# Mutating a nanobody designed against an actinomycete ABC transporter

The target was an ABC transporter from Actinomycetes, possibly a single domain of it. All structures and outcomes here were computed, and remain plausible but untested predictions.

Target sequence: MQYLLVLQWSVASDSDFDELIALENALEESLDESSDLDGHDIGPTEMNIFIYTDRPTESFLAAQGAAATWSRWPEVRAAYRSIGGETYTPVWPPNLRDFSIE

Starting nanobody: QVQLQESGGGLVQAGGSLRLSCAASGSTSGIVRSGWYRQAPGKEREFVAGINYRGRLRYADSVKGRFTISRDNAKNTVYLQMNSLKPEDTAVYYCAVIWRPPGPSRGSYDSDTLYWGQGTQVTVSS

The predicted pose of the binder on its target:
């Protein structure tokens, strides 16, 4: 796995945490051999799921498929970087310009 | 820092077996994933097998059922048992590890590092 893919959402309420964990469990069950879900975090204003992968765009599409019924999925911001790198490449939404983790 | 030393490559006839080893030294408690990649001449480096810190195993479809990754934590060594080898398995095999500082939190993702071994040649003759 040469890349870190990050899936990011804003935190609006305490129930967001339970929903993020449910998504993480679903991804762990459904992601294929090209992806390895590593973990999550929850901060005061944002939350993230971290995926090591060799194919970040394919891993994002697989995650989208696994999360298809989750009402917060359309709000996702996704980007990846090389492991050890500093520069994120935006994946979603199509007009995403800047990406960082708070 | 982590240093990786591969061993066990060589020449073998089709249908044969080899066992690769990757010994890690240095700051090994931060290793969160160990794995094997391979690169044949004129091709891109491709994933072969991996094991993460939770013990979850991953295999490329081309090697499932023939190759087995395993880990000996006491020796800080990861193994690739390669059975039923084919000429198409001929490549340089690389050990790789993902390292993050030990401990909780998102901060460790800012300090992740990918380490590679020097590679070991595997040649499968028909």
């Amino acid at each position: 796995m040469q890349y870190l893919l990050v899936l990011q959402w804003s935190v609006a309420s305490d129930s967001d945490f339970d929903e993020l964990i449910a998504l993480e469990n679903a991804l762990e069950e459904s992601l294929d051999e090209s992806s390895d879900l590593d973990g999550h975090d929850i901060g005061p204003t944002e939350m993230n799921i971290f995926i090591y992968t060799d194919r970040p765009t394919e891993s994002f599409l697989a995650a989208q498929g696994a999360a298809a019924t989750w009402s917060r999925w359309p709000e996702v911001r996704a980007a990846y970087r090389s492991i050890g790198g500093e520069t994120y490449t935006p994946v979603w939404p199509p007009n995403l310009r800047d990406f960082s983790i708070e | 820092q982590v240093q990786l030393q591969e061993s066990g490559g060589g020449l073998v006839q089709a249908g044969g077996s080899l066992r690769l080893s990757c010994a890690a030294s240095g700051s090994t408690s931060g290793i969160v994933r160990s794995g094997w990649y391979r690169q044949a001449p004129g091709k891109e480096r491709e994933f072969v097998a991996g094991i993460n810190y939770r013990g979850r195993l991953r295999y490329a479809d081309s090697v499932k059922g023939r190759f087995t990754i395993s880990r000996d934590n006491a020796k800080n060594t990861v193994y690739l048992q390669m059975n039923s080898l084919k000429p198409e398995d001929t490549a340089v095999y690389y050990c790789a590890v993902i390292w993050r500082p030990p401990g909780p939190s998102r901060g460790s993702y800012d300090s992740d590092t990918l380490y590679w071994g020097q590679g070991t040649q595997v040649t499968v003759s028909s």

Residues are numbered sequentially along each chain, without an antibody numbering scheme. The starting design placed CDR1 and CDR2 against an acidic patch formed by target Glu28, Glu33, Asp36 and Asp38. CDR3 lay across the strands bearing target Leu4, Phe50, Tyr52 and Arg81, reaching the loop at Ile83 and Gly84. Each candidate was made from, and compared with, the best design so far, called the reference.

1. R54N/L57P ranked about level with the reference and was not retained. In CDR2, Asn54 gave up the arginine's salt bridge to target Glu28 and its hydrogen bond to the Asp38 backbone, while position 57 had hardly made contact. Binder Arg58 gained a salt bridge to target Asp36, which may have compensated.

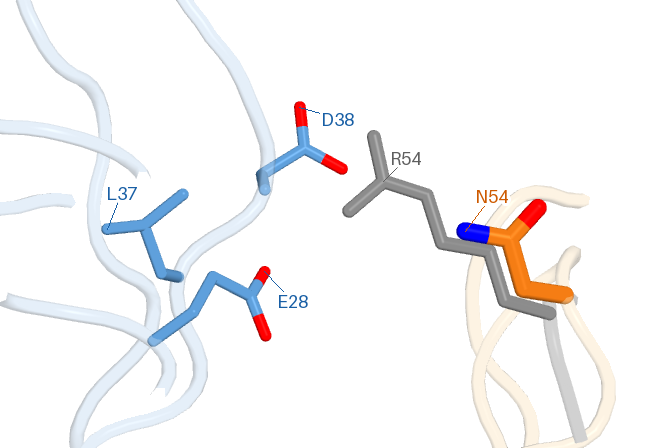
R54N beside target Glu28, Leu37 and Asp38, with the old side chain gray, the new one orange and target residues blue. Dashes in these pictures mark polar contacts in a single prediction; only those that persist from model to model count as bonds in the text.

2. D112W ranked far lower. Asp112 in CDR3 had paired with target Arg81, rested against Ile83 and hydrogen-bonded to the Gly84 backbone. The mutant could not be placed reliably, perhaps because a bulky, neutral ring fitted poorly in this polar site.

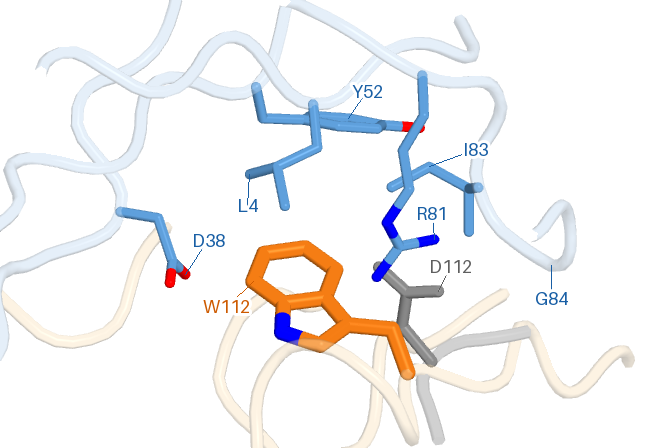
D112W near target Tyr52, Arg81, Ile83 and Gly84.

3. R33K/Y109M was predicted to diminish binding sharply. Lys33 in CDR1 kept the salt bridge to target Asp36 but lost contact with Met1. Met109 in CDR3 still met target Leu4 and Phe50, but lacked the tyrosine's packing and hydrogen bond with Asp38. Either mutation could have been responsible.

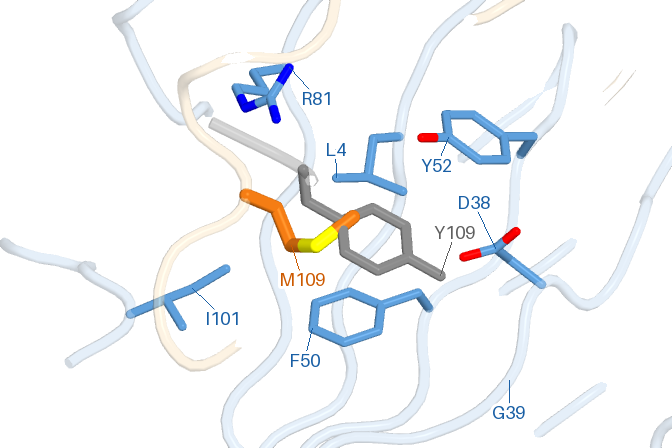
Y109M among target Leu4, Asp38, Phe50 and Tyr52.

4. L114E was expected to reduce affinity. Leu114 in CDR3 had nestled against target Gln2 and Ile83, whereas glutamate only grazed Met1 and Ile83. A charged group was probably a poor substitute for nonpolar packing.

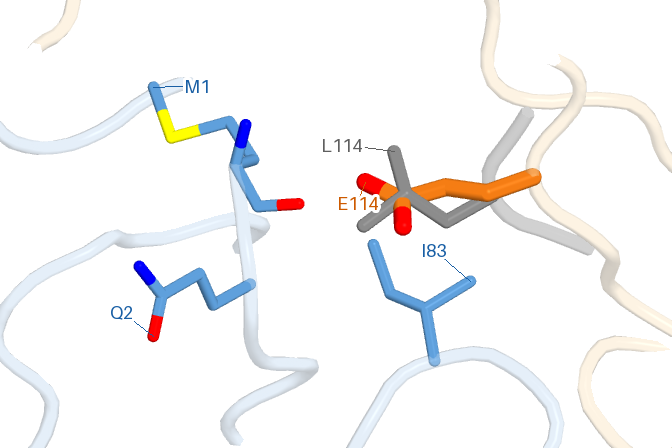
L114E beside target Met1, Gln2 and Ile83.

5. R54V/L114F ranked much lower, with no dependable binding arrangement. Valine removed the charge facing target Glu28, and phenylalanine enlarged the side chain by Gln2 and Ile83. Since candidate 1 had tolerated losing Arg54, crowding at position 114 was plausible, though not isolated.

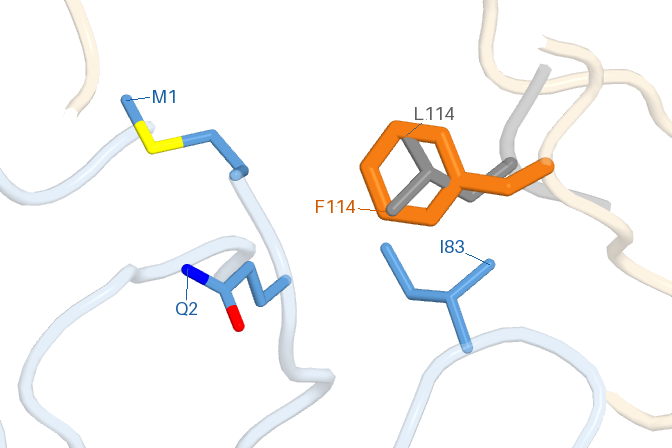
L114F beside target Met1, Gln2 and Ile83.

6. R58H/D110E was predicted to boost binding and became the reference. Arg58 in CDR2 had hydrogen-bonded to the target backbone at Asp32 and Ser35. The compact histidine ring instead lay against Met1 and Asp36, keeping contact with Glu33. Glu110 in CDR3, like the aspartate, made only glancing contacts. The new packing may have helped, but neither mutation was tested alone.

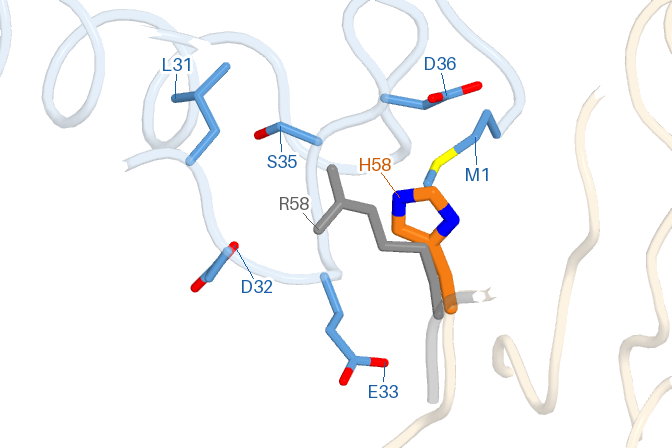
R58H among target Met1, Asp32, Glu33, Ser35 and Asp36.

7. R100Q was expected to reduce affinity greatly. In CDR3, glutamine hydrogen-bonded to both of the arginine's partners, target Asp38 and Tyr52, but could not form the salt bridge to Asp38. The positive charge therefore appeared to be what mattered.

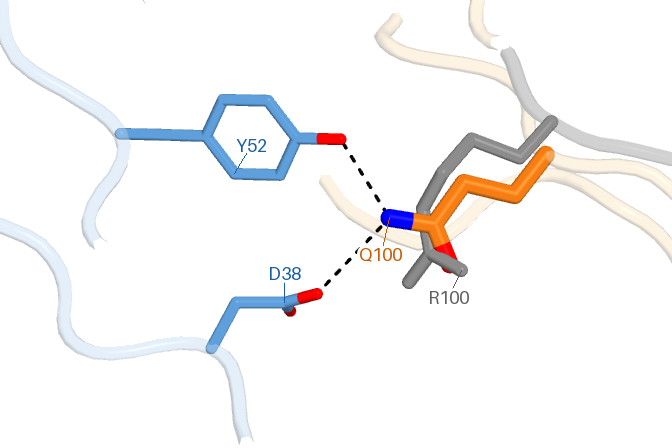
R100Q beside target Asp38 and Tyr52.

8. D112N ranked far below the reference. Asparagine kept the contact with target Ile83 and the main-chain bond to Gly84, but lost the other bond to Gly84 and offered Arg81 only a neutral hydrogen bond. Because the side chains are nearly identical in shape, the result pointed to a need for the carboxylate.

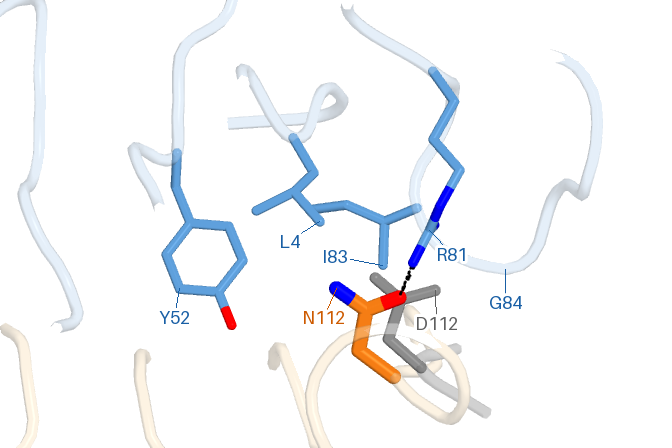
D112N near target Arg81, Ile83 and Gly84.

9. N52G/I98F was predicted to diminish binding severely, and its placement was uncertain. Glycine removed the CDR2 side chain that had hydrogen-bonded to target Asp36. Phenylalanine in CDR3 may have been too large for the space Ile98 had filled against target Tyr52 and Ile83. The two effects could not be separated.

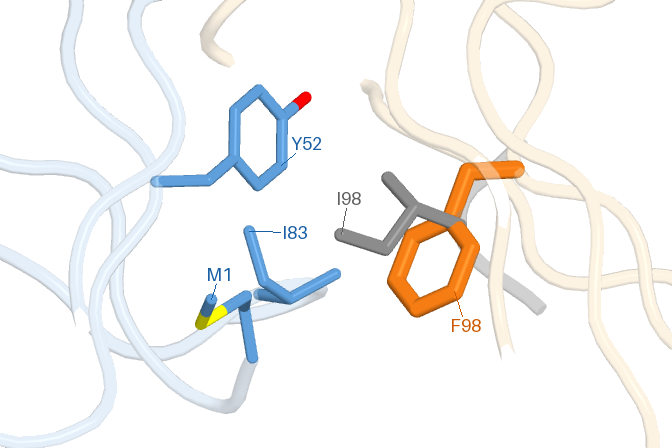
I98F near target Met1, Tyr52 and Ile83.

10. I98M/R106I ranked much lower and yielded no trustworthy complex. In CDR3, flexible methionine replaced the branched side chain against target Tyr52 and Ile83, while Ile106 could not reproduce the arginine's salt bridges to Asp41 and Glu46. Poorer packing, a nonpolar group beside acids, or both could have contributed.

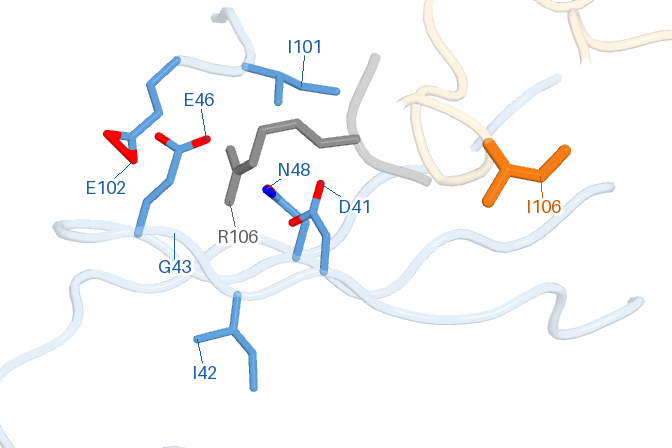
R106I, overlaid on the reference's pose, near target Asp41, Glu46, Ile101 and Glu102.

11. Y59F/L114M ranked lower. Phe59 in CDR2 preserved the main-chain hydrogen bond to target Glu33, and Met114 still lay against Gln2 and Ile83. Binder Tyr37 and Tyr109 lost some packing, but the contacts offered no clear explanation.

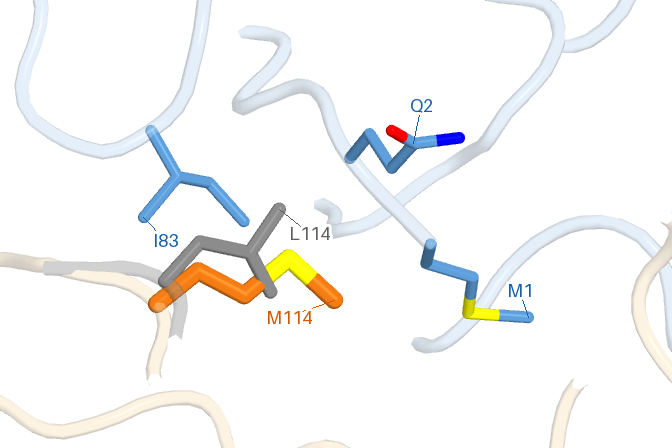
L114M beside target Met1, Gln2 and Ile83.

12. D112Q was expected to reduce affinity substantially. The longer amide reached target Tyr52 and stayed against Ile83, but lost the salt bridge to Arg81 and part of the bonding to Gly84. Binder Tyr109 also lost its main-chain bond to target Arg81. The new contacts apparently could not replace the charge pair.

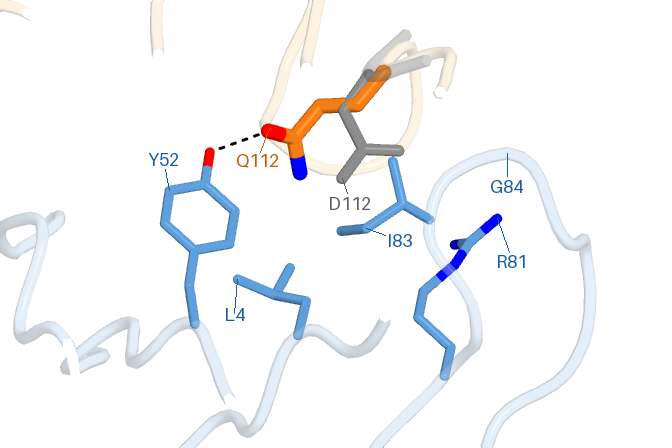
D112Q near target Tyr52, Arg81, Ile83 and Gly84.

13. R33L was expected to enhance affinity and was carried forward. Leucine gave up the salt bridge to target Asp36 while remaining against both Asp36 and Met1. Binder His58 now hydrogen-bonded to Asp36, and framework Phe47 joined the packing around Met1. A nonpolar neighbor probably suited the methionine, while other groups satisfied the acid.

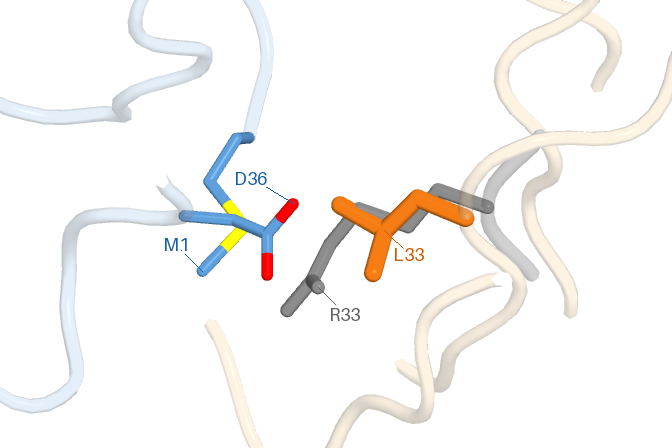
R33L beside target Met1 and Asp36.

14. L33N/R100N ranked far lower. Asn33 hydrogen-bonded to target Asp36 but no longer touched Met1, and Asn100 lost the salt bridge to Asp38. Binder Arg106 switched from target Asp41 to Asp38, evidently without making up the loss. The result agreed with candidates 7 and 13, although it isolated neither mutation.

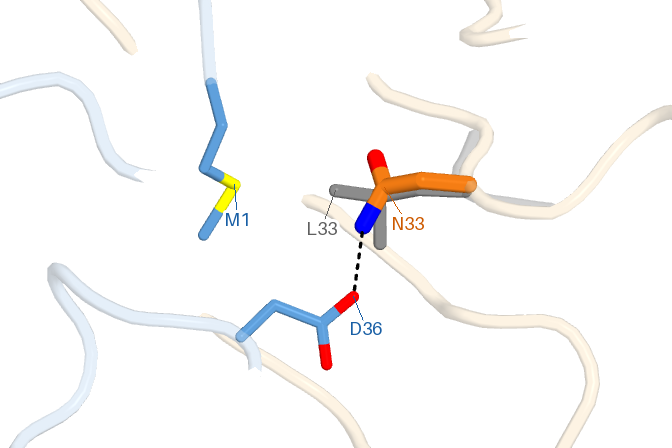
L33N beside target Met1 and Asp36.

15. D112N, now in the Leu33 background, was predicted to diminish binding, though less steeply than in candidate 8. Asparagine kept the hydrogen bond to target Tyr52 and the contact with Ile83, but lost its links to Arg81 and Gly84. Again the carboxylate seemed to secure this part of CDR3.

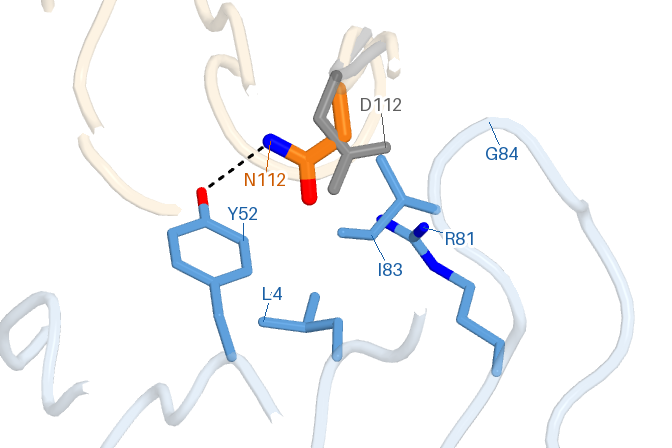
D112N near target Tyr52, Arg81, Ile83 and Gly84.

16. R54I/H58Y ranked below the reference. Ile54 lost the arginine's bonds to target Glu28 and the backbone of Leu37 and Asp38. Tyr58 kept the histidine's contacts and added target Glu33, but binder Phe47, Asn52 and Tyr53 each lost an interaction. The larger ring may have displaced its neighbors, or the loss of Arg54 may have loosened CDR2.

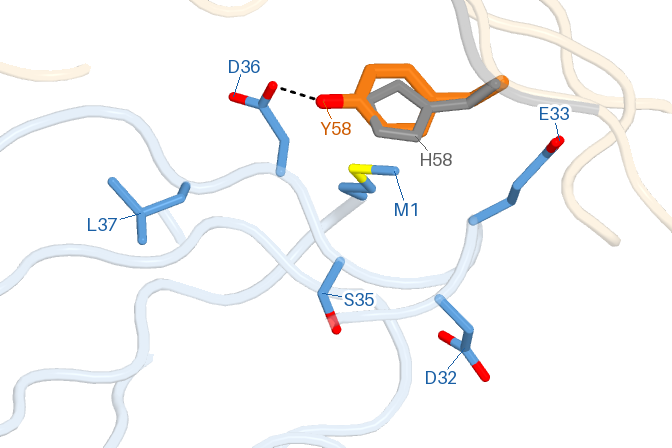
H58Y among target Met1, Glu33 and Asp36.

17. R106K/G107R ranked higher and became the reference. In CDR3, Lys106 exchanged the arginine's salt bridge to target Asp41 for a hydrogen bond to the Ile101 backbone and contact with Ile101 and Glu102. Arg107, like glycine, made no lasting contact. The new hold on the target's C-terminus, or extra positive charge near an acidic surface, may have helped, but the mutations were only tested together.

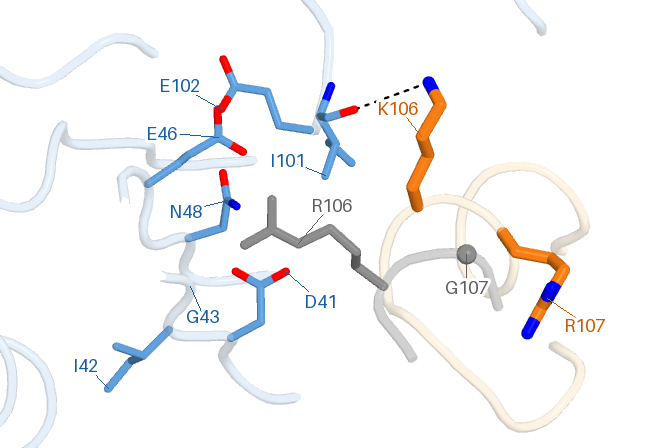
R106K/G107R near target Asp41, Glu46, Ile101 and Glu102.

Candidate 17 was the best design overall. It carried R33L/R58H/R106K/G107R/D110E, ranked far above the starting design and had a confidently predicted interface.

Final nanobody: QVQLQESGGGLVQAGGSLRLSCAASGSTSGIVLSGWYRQAPGKEREFVAGINYRGRLHYADSVKGRFTISRDNAKNTVYLQMNSLKPEDTAVYYCAVIWRPPGPSKRSYESDTLYWGQGTQVTVSS

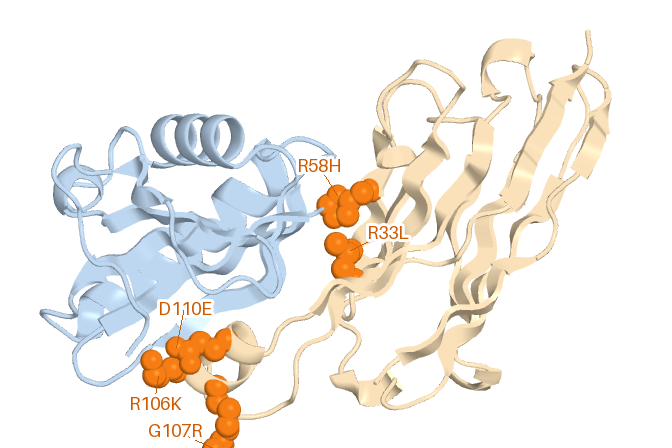
The final complex, with the target pale blue, the binder pale orange and side chains that differ from the start shown as orange spheres.

Against this target, the predictions most clearly favored two charge pairs: binder Asp112 with target Arg81, and binder Arg100 with target Asp38. Neutral amides ranked lower at both positions, even when they kept hydrogen bonds. Around target Met1 and Asp36, the predictions favored nonpolar leucine at binder position 33, accompanied by His58 and Asn52 as hydrogen-bond partners for the acid.

The favored CDR3 also kept aliphatic Ile98 and Leu114 against target Ile83, and Tyr109, whose ring covered target Leu4 and Phe50 while its hydroxyl could bond to Asp38. Lys106 and Arg107 together were favored near the acidic C-terminal region, whereas Arg54 appeared replaceable in at least one setting. The changes to avoid were removing the charge at binder position 100 or 112 and introducing an acid at 114. Aromatic rings at 98 or 114 also fared poorly, although they were seen only alongside other mutations.